A phenylalanine side chain in the middle of a strand gives this site its character: small residues flank it, and the strand's backbone is open to pairing by a partner strand. The target is a chitooligosaccharide deacetylase from unclassified Alphaproteobacteria, and the binder is a 73-residue minibinder. Every structure and every outcome described here is computed; no binding has been measured.

Target sequence: MPSPYFVTTDFIDAGGENYMSWDQLRELSSSGVVIGTLGASYRHLVSLNESEVAADIAQANQRFMDKIGVIPELFAYPFGEYSADLQKIITRYRYSAAFGQHLGVIYPGAGSASNC
Starting design, the first parent sequence: SALARRALAMFKKNAPSFLRNAGLGPVLVEGKNMRVENPRQDPNDPRTFYYDVRLRDKKTGEVEIHRLFMTLL

In silico complex, binder last:
């Protein structure tokens, strides 16, 4: 099964030669390729307030619905960046998974009780 | 655990596209130029998993390690 294809909707709207068209994305979606979302504008969402994040997500979802008739169930954080506040906002949507990049230390037991 | 195995499979399926961002860049193929290593569950969030993703640049042979996470929602 092919990998999902993550999309920033403003980049598709702009139509640069290095991006798929909406028609191509619709064909992929119809053939069973999962389309994921990176939101609308590829902004540093971690630096936005809740209203601005919601607007970016809503704009992207409207474009997906208008152009390919589905709203993606997979989310990816632009730049791979997340925060606790942003994660809380994202949980209000019906995504099945969210992907990001973690720059900190990754150890089992990095929570409150471990390694102390 | 069964959850960790299912999460790893989901991550391996989706990670190439996340790393390519908007579909540009080299095709990433697990086992060839991409390897997912060191799966870990977040001790404070059982639905969050961390992975080391090793990428090998075919032109230079250089290896990059990207630390990624996936939260099941």
């Amino acid at each position: 099964m092919p990998s999902p294809y993550f999309v920033t909707t403003d980049f598709i709207d702009a139509g640069g030669e290095n991006y798929m068209s909406w028609d191509q994305l619709r064909e992929l979606s119809s053939s069973g390729v999962v389309i994921g979302t990176l939101g609308a504008s590829y902004r540093h969402l971690v630096s936005l307030n809740e209203s601005e994040v919601a607007a970016d997500i809503a704009q992207a979802n409207q474009r997906f619905m208008d152009k390919i008739g589905v709203i993606p169930e997979l989310f990816a954080y632009p730049f791979g960046e997340y925060s606790a506040d942003l994660q809380k906002i994202i949980t209000r949507y019906r995504y099945s998974a969210a992907f990001g990049q973690h720059l900190g230390v990754i150890y089992p037991g990095a929570g409150s009780a471990s390694n102390c | 655990s069964a959850l960790a195995r299912r999460a790893l499979a989901m991550f391996k399926k989706n990670a190439p596209s996340f790393l390519r961002n908007a579909g540009l860049g080299p095709v990433l193929v697990e086992g060839k130029n991409m390897r997912v290593e060191n799966p870990r569950q977040d001790p404070n969030d059982p639905r969050t998993f961390y992975y080391d993703v090793r990428l090998r640049d075919k032109k230079t042979g250089e290896v990059e390690i990207h630390r990624l996470f996936m939260t099941l929602l």

The phenylalanine is the target's F99, between A98 and G100. In the starting model the binder's third strand runs along this stretch, with the backbones of R67, F69, T71 and L73 hydrogen-bonded to those of the target's H102, G100, A98 and S96. The binder's first helix covers the other part of the site, where F11, N14 and F18 pack on F99 and S17 reaches the target's P4. Each design below changes the parent sequence, which is the best design so far by prediction; a replacement enters the parent only if the design carrying it comes out ahead.

The first design carries F18→Y, in helix 1 of the binder. It comes out far ahead in the prediction and becomes the parent sequence. F18 packs on the target's F6, A76, F99 and G100, and Y18 packs on the same four. The binder also shifts in its modelled pose: N21 now packs on Y5, A22 packs on F6, and the backbone of L24 hydrogen-bonds to Q101, while R67 loses I106. A likely reason is that tyrosine keeps the aromatic ring and adds a polar hydroxyl suited to the edge of this pocket.

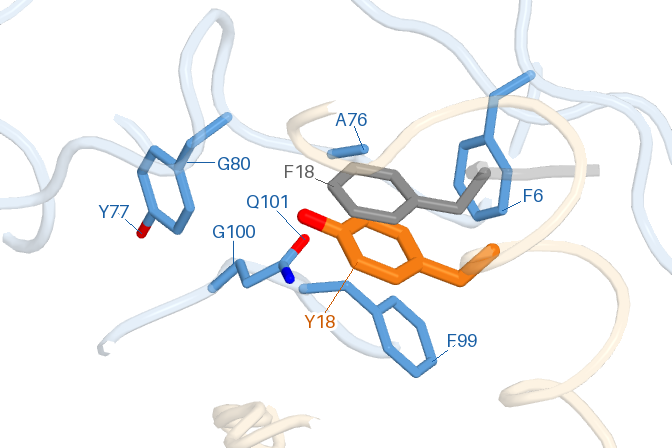
F18→Y near the target's F6, A76, Y77, G80, F99, G100 and Q101, with the old side chain in gray, the new one in orange and the target's residues in blue. Only one of the repeated predictions is pictured each time, with dashes for its possible hydrogen bonds; some don't hold up in repeat predictions, and the text doesn't count them.

The next design combines R47→Q, in a binder loop, with R67→I, in strand 3. Predicted binding is reduced, and the parent stays as it was. R47 only grazes the target's T91, and Q47 has no steady contact. I67 keeps the backbone pairing and packing at H102 and adds packing on I106. Meanwhile N21 loses both Y5 and its side-chain hydrogen bond to the backbone of F6, and L24 loses its bond to Q101. The extra contact at I106 evidently does not offset the rest, though the two replacements cannot be judged separately.

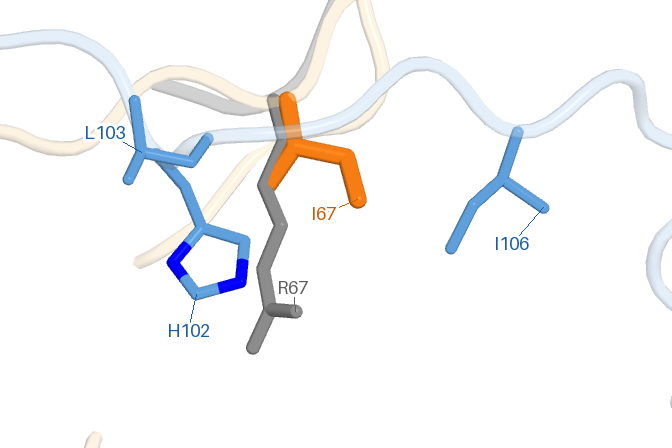
R67→I beside the target's H102, L103 and I106.

N21→Q follows, near the end of helix 1. The model gives a predicted loss, so N21 stays. N21 packs on the target's Y5 and hydrogen-bonds through its side chain to the backbone of F6; Q21 instead packs on P4 and L38. Contacts of the neighboring A22 with F6 and of L24 with Q101 disappear too. Both side chains carry an amide, so the longer reach of glutamine probably misplaces it in this setting.

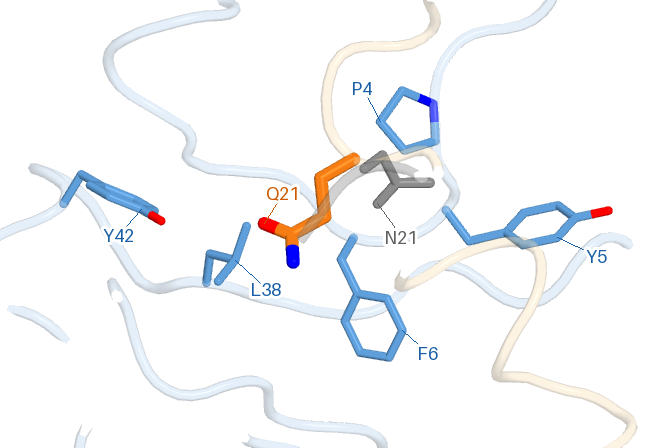
N21→Q near the target's P4, Y5, F6, L38 and Y42.

A pair in one binder loop comes next, D42→W with D45→Q. This design is less likely to bind, by the model, and is set aside. D42 has no steady target contact, and W42 merely brushes H102. D45 hydrogen-bonds to the target's Q87, whereas Q45 only skims Y82. Strand 3 gains contacts around L103 and G104, but F11 loses F99 and Y50 loses H102. Loss of the bond to Q87 may contribute, although the pair does not show which replacement matters more.

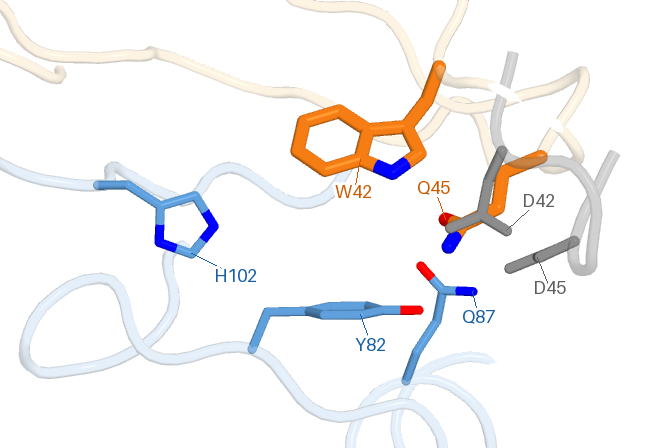
D45→Q and D42→W near the target's Y82, Q87 and H102.

In another design, S17→Y in helix 1 is joined by L73→M near the binder's C-terminus. It comes out behind in the prediction, leaving the parent unchanged. S17 packs on S3 and P4 and hydrogen-bonds through its side chain to the backbone of P4; Y17 keeps the packing but not the bond. M73 retains the backbone pairing with S96 and even adds I90 and A98 to its contacts. The bulk of tyrosine may fit poorly against the target's N-terminal segment, but the separate effects are unknown.

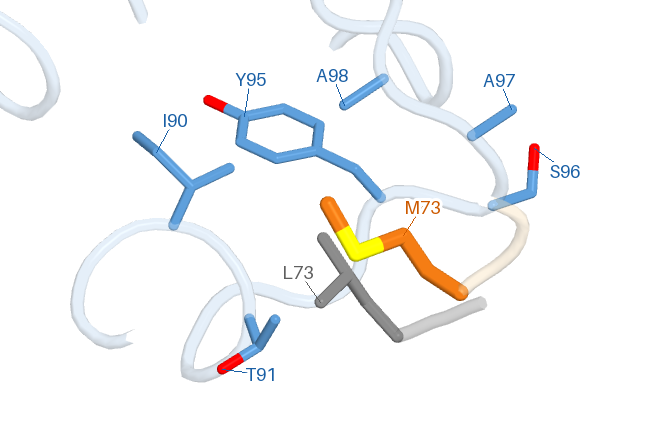
L73→M near the target's I90, T91, Y95, S96, A97 and A98.

L68→I is a single replacement in strand 3. It brings a predicted loss, and L68 is retained. Both side chains pack on the target's Q101. Elsewhere, N21 loses its bond to the backbone of F6 and L73 loses T91. The two residues are equally greasy, so the difference presumably lies in shape, isoleucine being branched closer to the backbone.

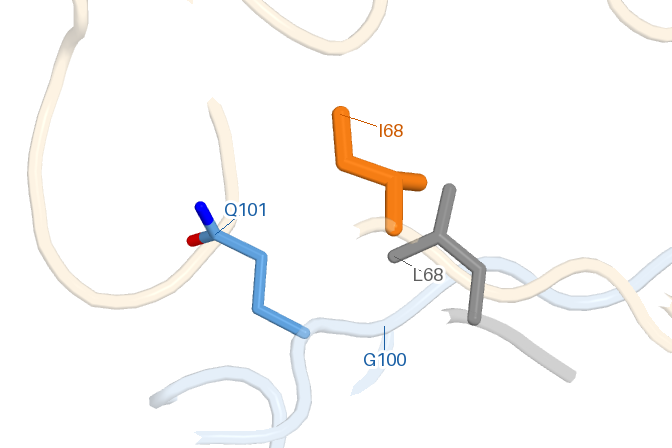
L68→I beside the target's G100 and Q101.

Two strand 3 residues change together in R67→S with T71→Y. Predicted binding is greatly reduced, and neither is carried forward. In the parent, the backbones of R67 and T71 pair with those of H102 and A98, and the R67 side chain packs on H102. The variant has no reliably modelled placement on the target, so its contacts cannot be compared. One possibility is that small, polar serine gives up the packing that arginine supplies at H102; the share due to T71→Y is unresolved.

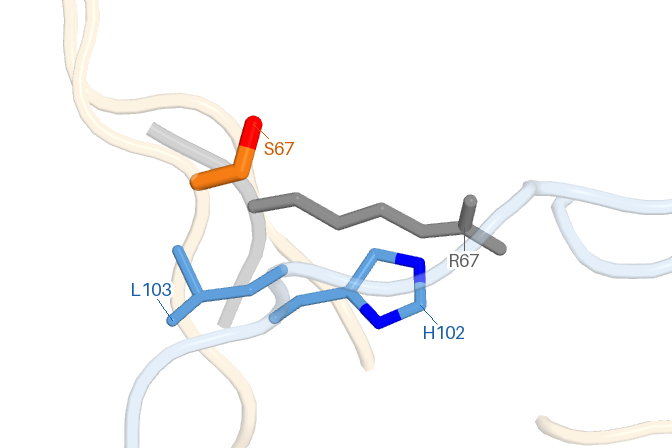
R67→S near the target's H102 and L103.

The following design pairs H66→W with L68→R, also in strand 3. The model predicts a large loss, and the parent sequence stands. H66 just grazes Q101, while L68 packs on it. No trustworthy arrangement of the variant at the site emerges, so nothing can be read from new contacts. Placing a charged arginine where leucine packs is a plausible cause, but the bulky tryptophan cannot be excluded.

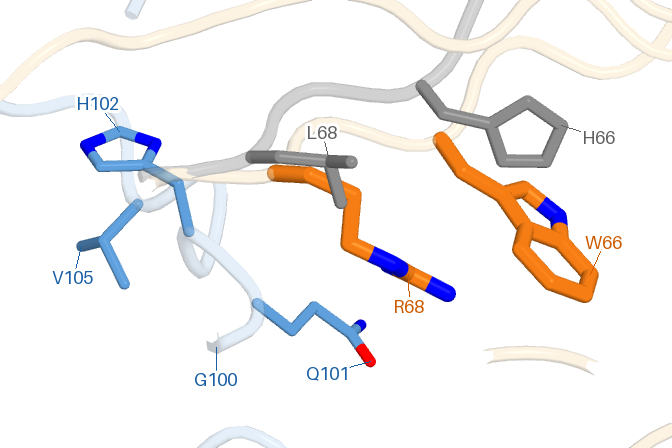
L68→R and H66→W near the target's G100, Q101, H102 and V105.

Y50→F, in the binder's second strand, removes a single hydroxyl. The design is less likely to bind, by the model, so Y50 remains. Y50 and F50 both pack on the target's H102. The recorded differences lie away from this position: N21 loses its bond to the backbone of F6, A22 loses F6, and L24 loses Q101. The direct contacts do not explain the result; the missing polar group is the only chemical change, and may matter indirectly.

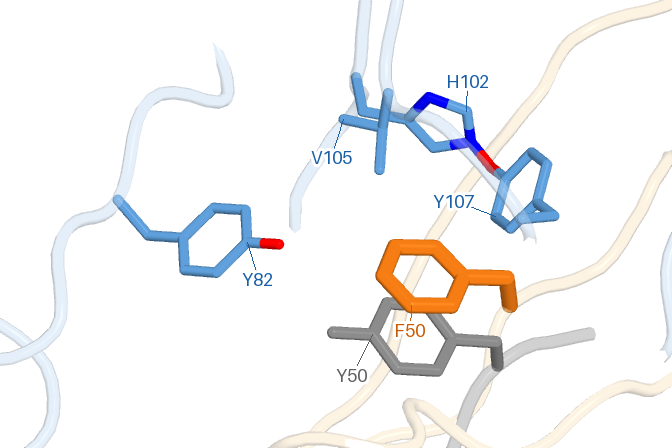
Y50→F near the target's Y82, H102, V105 and Y107.

D42→Q is tried in the binder's loop. It gives a large predicted loss and is not adopted. D42 has no steady contact with the target, and Q42 only brushes Y82. I65 gains Y107, while F69 loses H102. These small changes do not account for so large a drop. Removal of the negative charge may be involved, perhaps through the binder's own fold, but the contacts cannot show it.

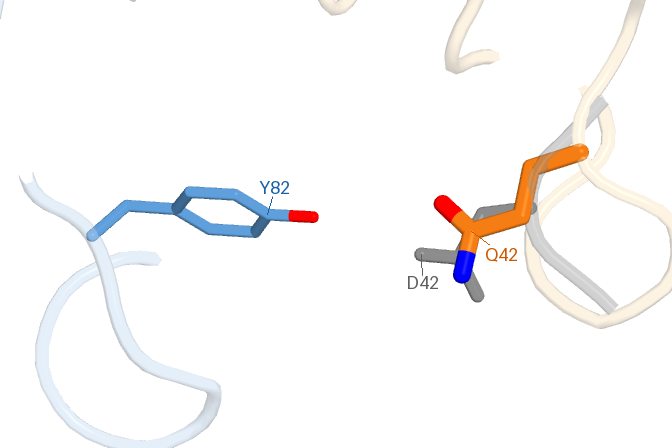
D42→Q near the target's Y82.

S17→G and N21→Q, both in helix 1, are made together. Predicted binding is greatly improved, and both enter the parent sequence. G17 only grazes S3, P4 and F6, having given up the serine's bond to the backbone of P4. Q21 now packs on F6 and L38, and the side chain of R20 hydrogen-bonds to the backbone of P4. M10 gains S96, while Y18 and A22 lose F6 and L24 loses Q101. Since N21→Q alone comes out behind, its value seems to depend on its partner; perhaps the smaller glycine makes room. S17→G has not been tested alone.

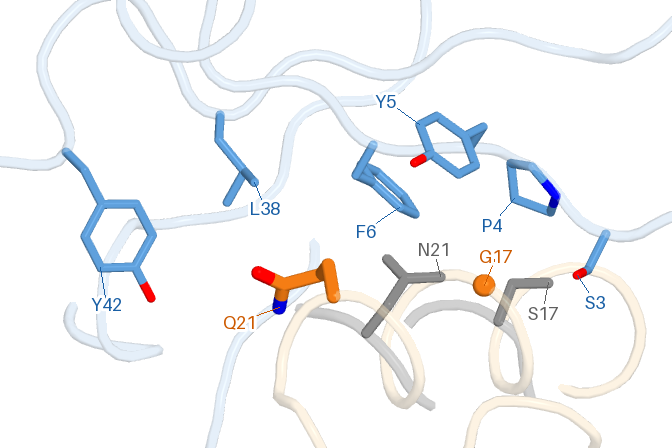
N21→Q and S17→G near the target's S3, P4, Y5, F6, L38 and Y42.

D45→R, in the loop, accompanies F69→Y, in strand 3. Predicted binding is essentially unchanged, and the parent is kept. D45 grazes Q87, while R45 packs on A84. F69 packs on Y77, Y82, F99, G100 and Q101; Y69 keeps all but F99, retains the backbone pairing with G100, and adds side-chain hydrogen bonds to the backbone of G80 and Y82. N14 gains L74 and T48 bonds to Q87, but M10 loses S96. The new polar contacts may simply balance what is lost.

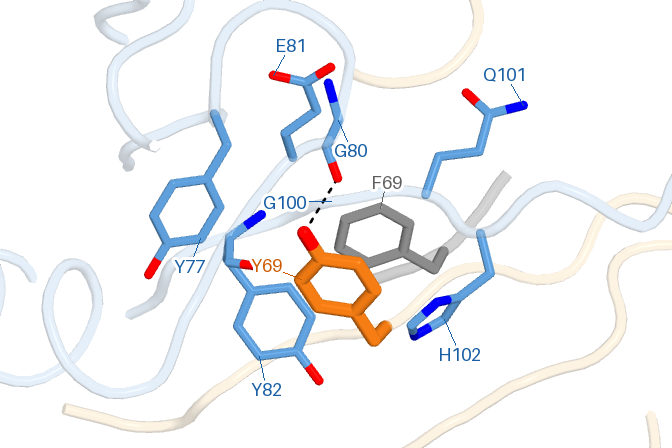
F69→Y near the target's Y77, G80, E81, Y82, G100, Q101 and H102.

The next pair is Y50→W, in strand 2, with E64→T, in strand 3. The design shows a predicted gain, and both replacements join the parent sequence. Y50 packs on H102; W50 packs on H102 and Y82. E64 has no steady contact, whereas T64 packs on V105 and Y107. Nearby, I65 gains P108, H66 gains V105 and R67 gains I106. Larger aromatic surface at one position and an uncharged side chain at the other both suit these neighbors, though their contributions are not separated.

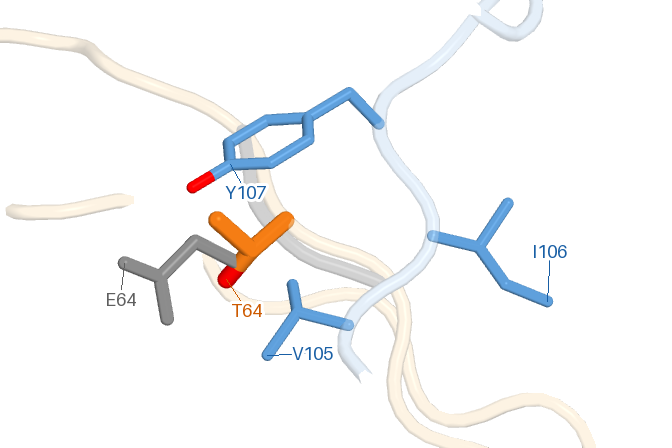
E64→T near the target's V105, I106 and Y107, with the old binder laid onto the new pose.

F69→Q puts a polar amide in strand 3. It comes out behind in the prediction, and F69 is kept. The backbone pairing with G100 survives, as does packing on Y82 and G100, but Q69 loses Y77, F99 and Q101. It gains a hydrogen bond to Q87, and R56 packs on C116. Here the lost aromatic packing probably costs more than the new bond returns.

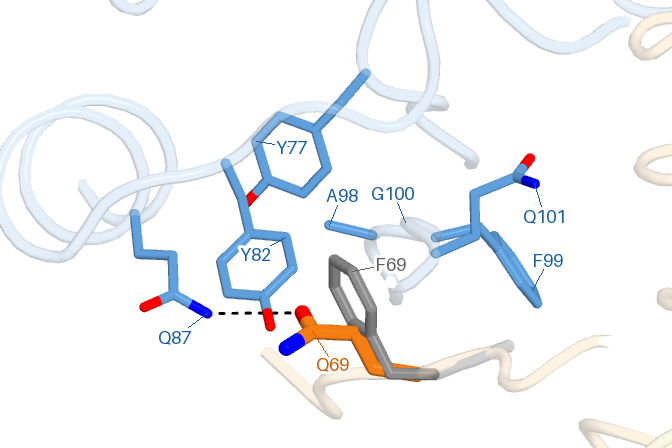
F69→Q near the target's Y77, Y82, Q87, A98, F99, G100 and Q101.

Y18→H, in helix 1, is combined with L68→N, in strand 3. The result is a large predicted loss, and the parent sequence does not change. In the parent, Y18 packs on A76, F99, G100 and Q101 and hydrogen-bonds to Q101, while L68 packs on Q101. The model does not settle on a dependable position for the variant. Both replacements make the surface more polar where packing dominates, a reasonable but unseparated explanation.

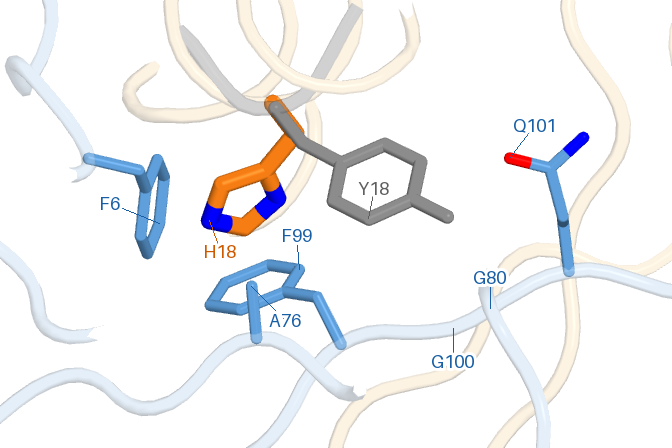
Y18→H near the target's F6, A76, G80, F99, G100 and Q101, with the variant laid onto the earlier design's pose.

R47→Q and L68→G are made in one design. Predicted binding is reduced, and neither replacement is retained. Q47 loses the light touch of R47 on T91. G68 only grazes G100 and Q101, where L68 packs firmly on Q101. Y18 gains F6, but V63 loses P108 and T64 loses Y107. Glycine has no side chain to replace the leucine's packing, which probably contributes.

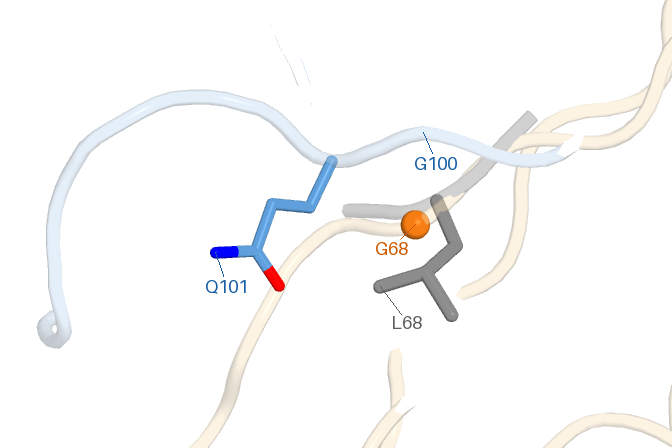
L68→G beside the target's G100 and Q101.

Y18→D, in helix 1, is joined by R54→K, in strand 2. This design is much less likely to bind, by the model, and is dropped. D18 has no steady contact, so all of the tyrosine's packing and its bond to Q101 are gone. R54 grazes P108, and K54 does not reach it steadily. The modelled pose shifts: N14, A15 and P16 gain contacts with L74, F99 and F6, while R20 loses its bonds to S3 and P4 and Q21 loses F6. A small charged side chain is probably a poor substitute for an aromatic ring here, though R54→K changes at the same time.

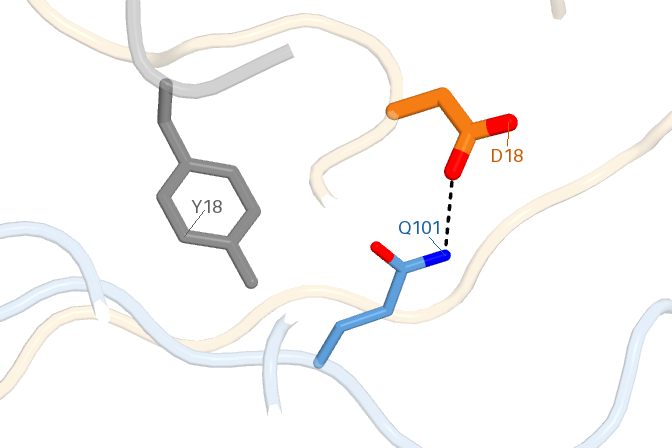
Y18→D near the target's Q101, with the old binder laid onto the new pose.

L68→Y enlarges a side chain in strand 3. The model predicts a large loss, and L68 remains. Y68 still packs on Q101, but Y18 loses both its packing on Q101 and its hydrogen bond there, gaining F6 instead. R67 also loses I106. The added bulk probably disturbs neighboring contacts.

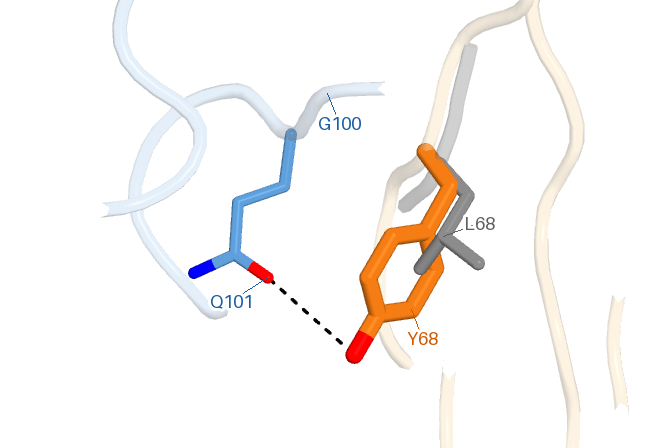
L68→Y beside the target's G100 and Q101.

The best design by prediction is therefore the parent carrying F18→Y, S17→G, N21→Q, Y50→W and E64→T, with a large predicted gain over the starting design.

Final sequence: SALARRALAMFKKNAPGYLRQAGLGPVLVEGKNMRVENPRQDPNDPRTFWYDVRLRDKKTGEVTIHRLFMTLL

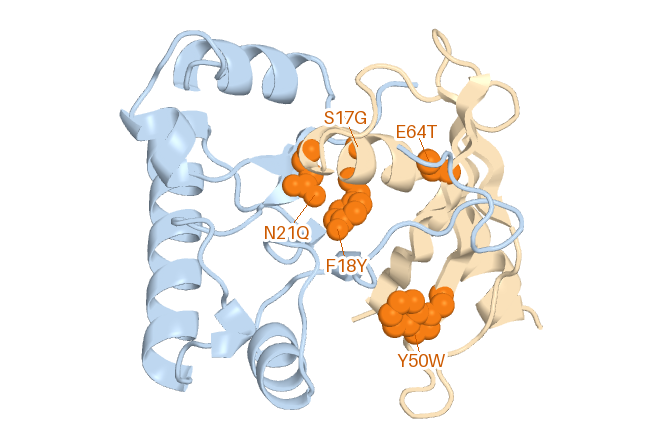
The whole final complex, with the target in pale blue, the binder in pale orange, and the side chains that differ from the start shown as orange spheres.

What this target wants, as far as the predictions show, is a strand paired along S96 to H102 and a helix covering F6, A76 and F99. At position 18 they favor tyrosine, an aromatic ring with a polar tip, over phenylalanine; histidine and aspartate appear only in losing pairs. Position 69 favors an aromatic side chain: glutamine loses, while tyrosine, tested alongside D45→R, makes no clear difference. Position 68 favors leucine, since isoleucine and tyrosine each lose alone, and arginine, asparagine and glycine appear in designs that lose with a second replacement.

Positions 17 and 21 are best considered together. Glycine with glutamine is strongly favored, yet glutamine beside serine is not. Around H102 and V105 to Y107, tryptophan at 50 with threonine at 64 is favored as a pair, while phenylalanine at 50 is not. R67 contacts H102 and I106 in the final model; its replacements by isoleucine and serine both occur in losing pairs, so keeping arginine is the cautious choice. D42 also merits keeping, although its contacts do not say why. The predictions thus advise against polar or charged substitutes at the packed positions 18, 68 and 69, against added bulk at 68, and against judging a helix replacement without regard to its neighbors.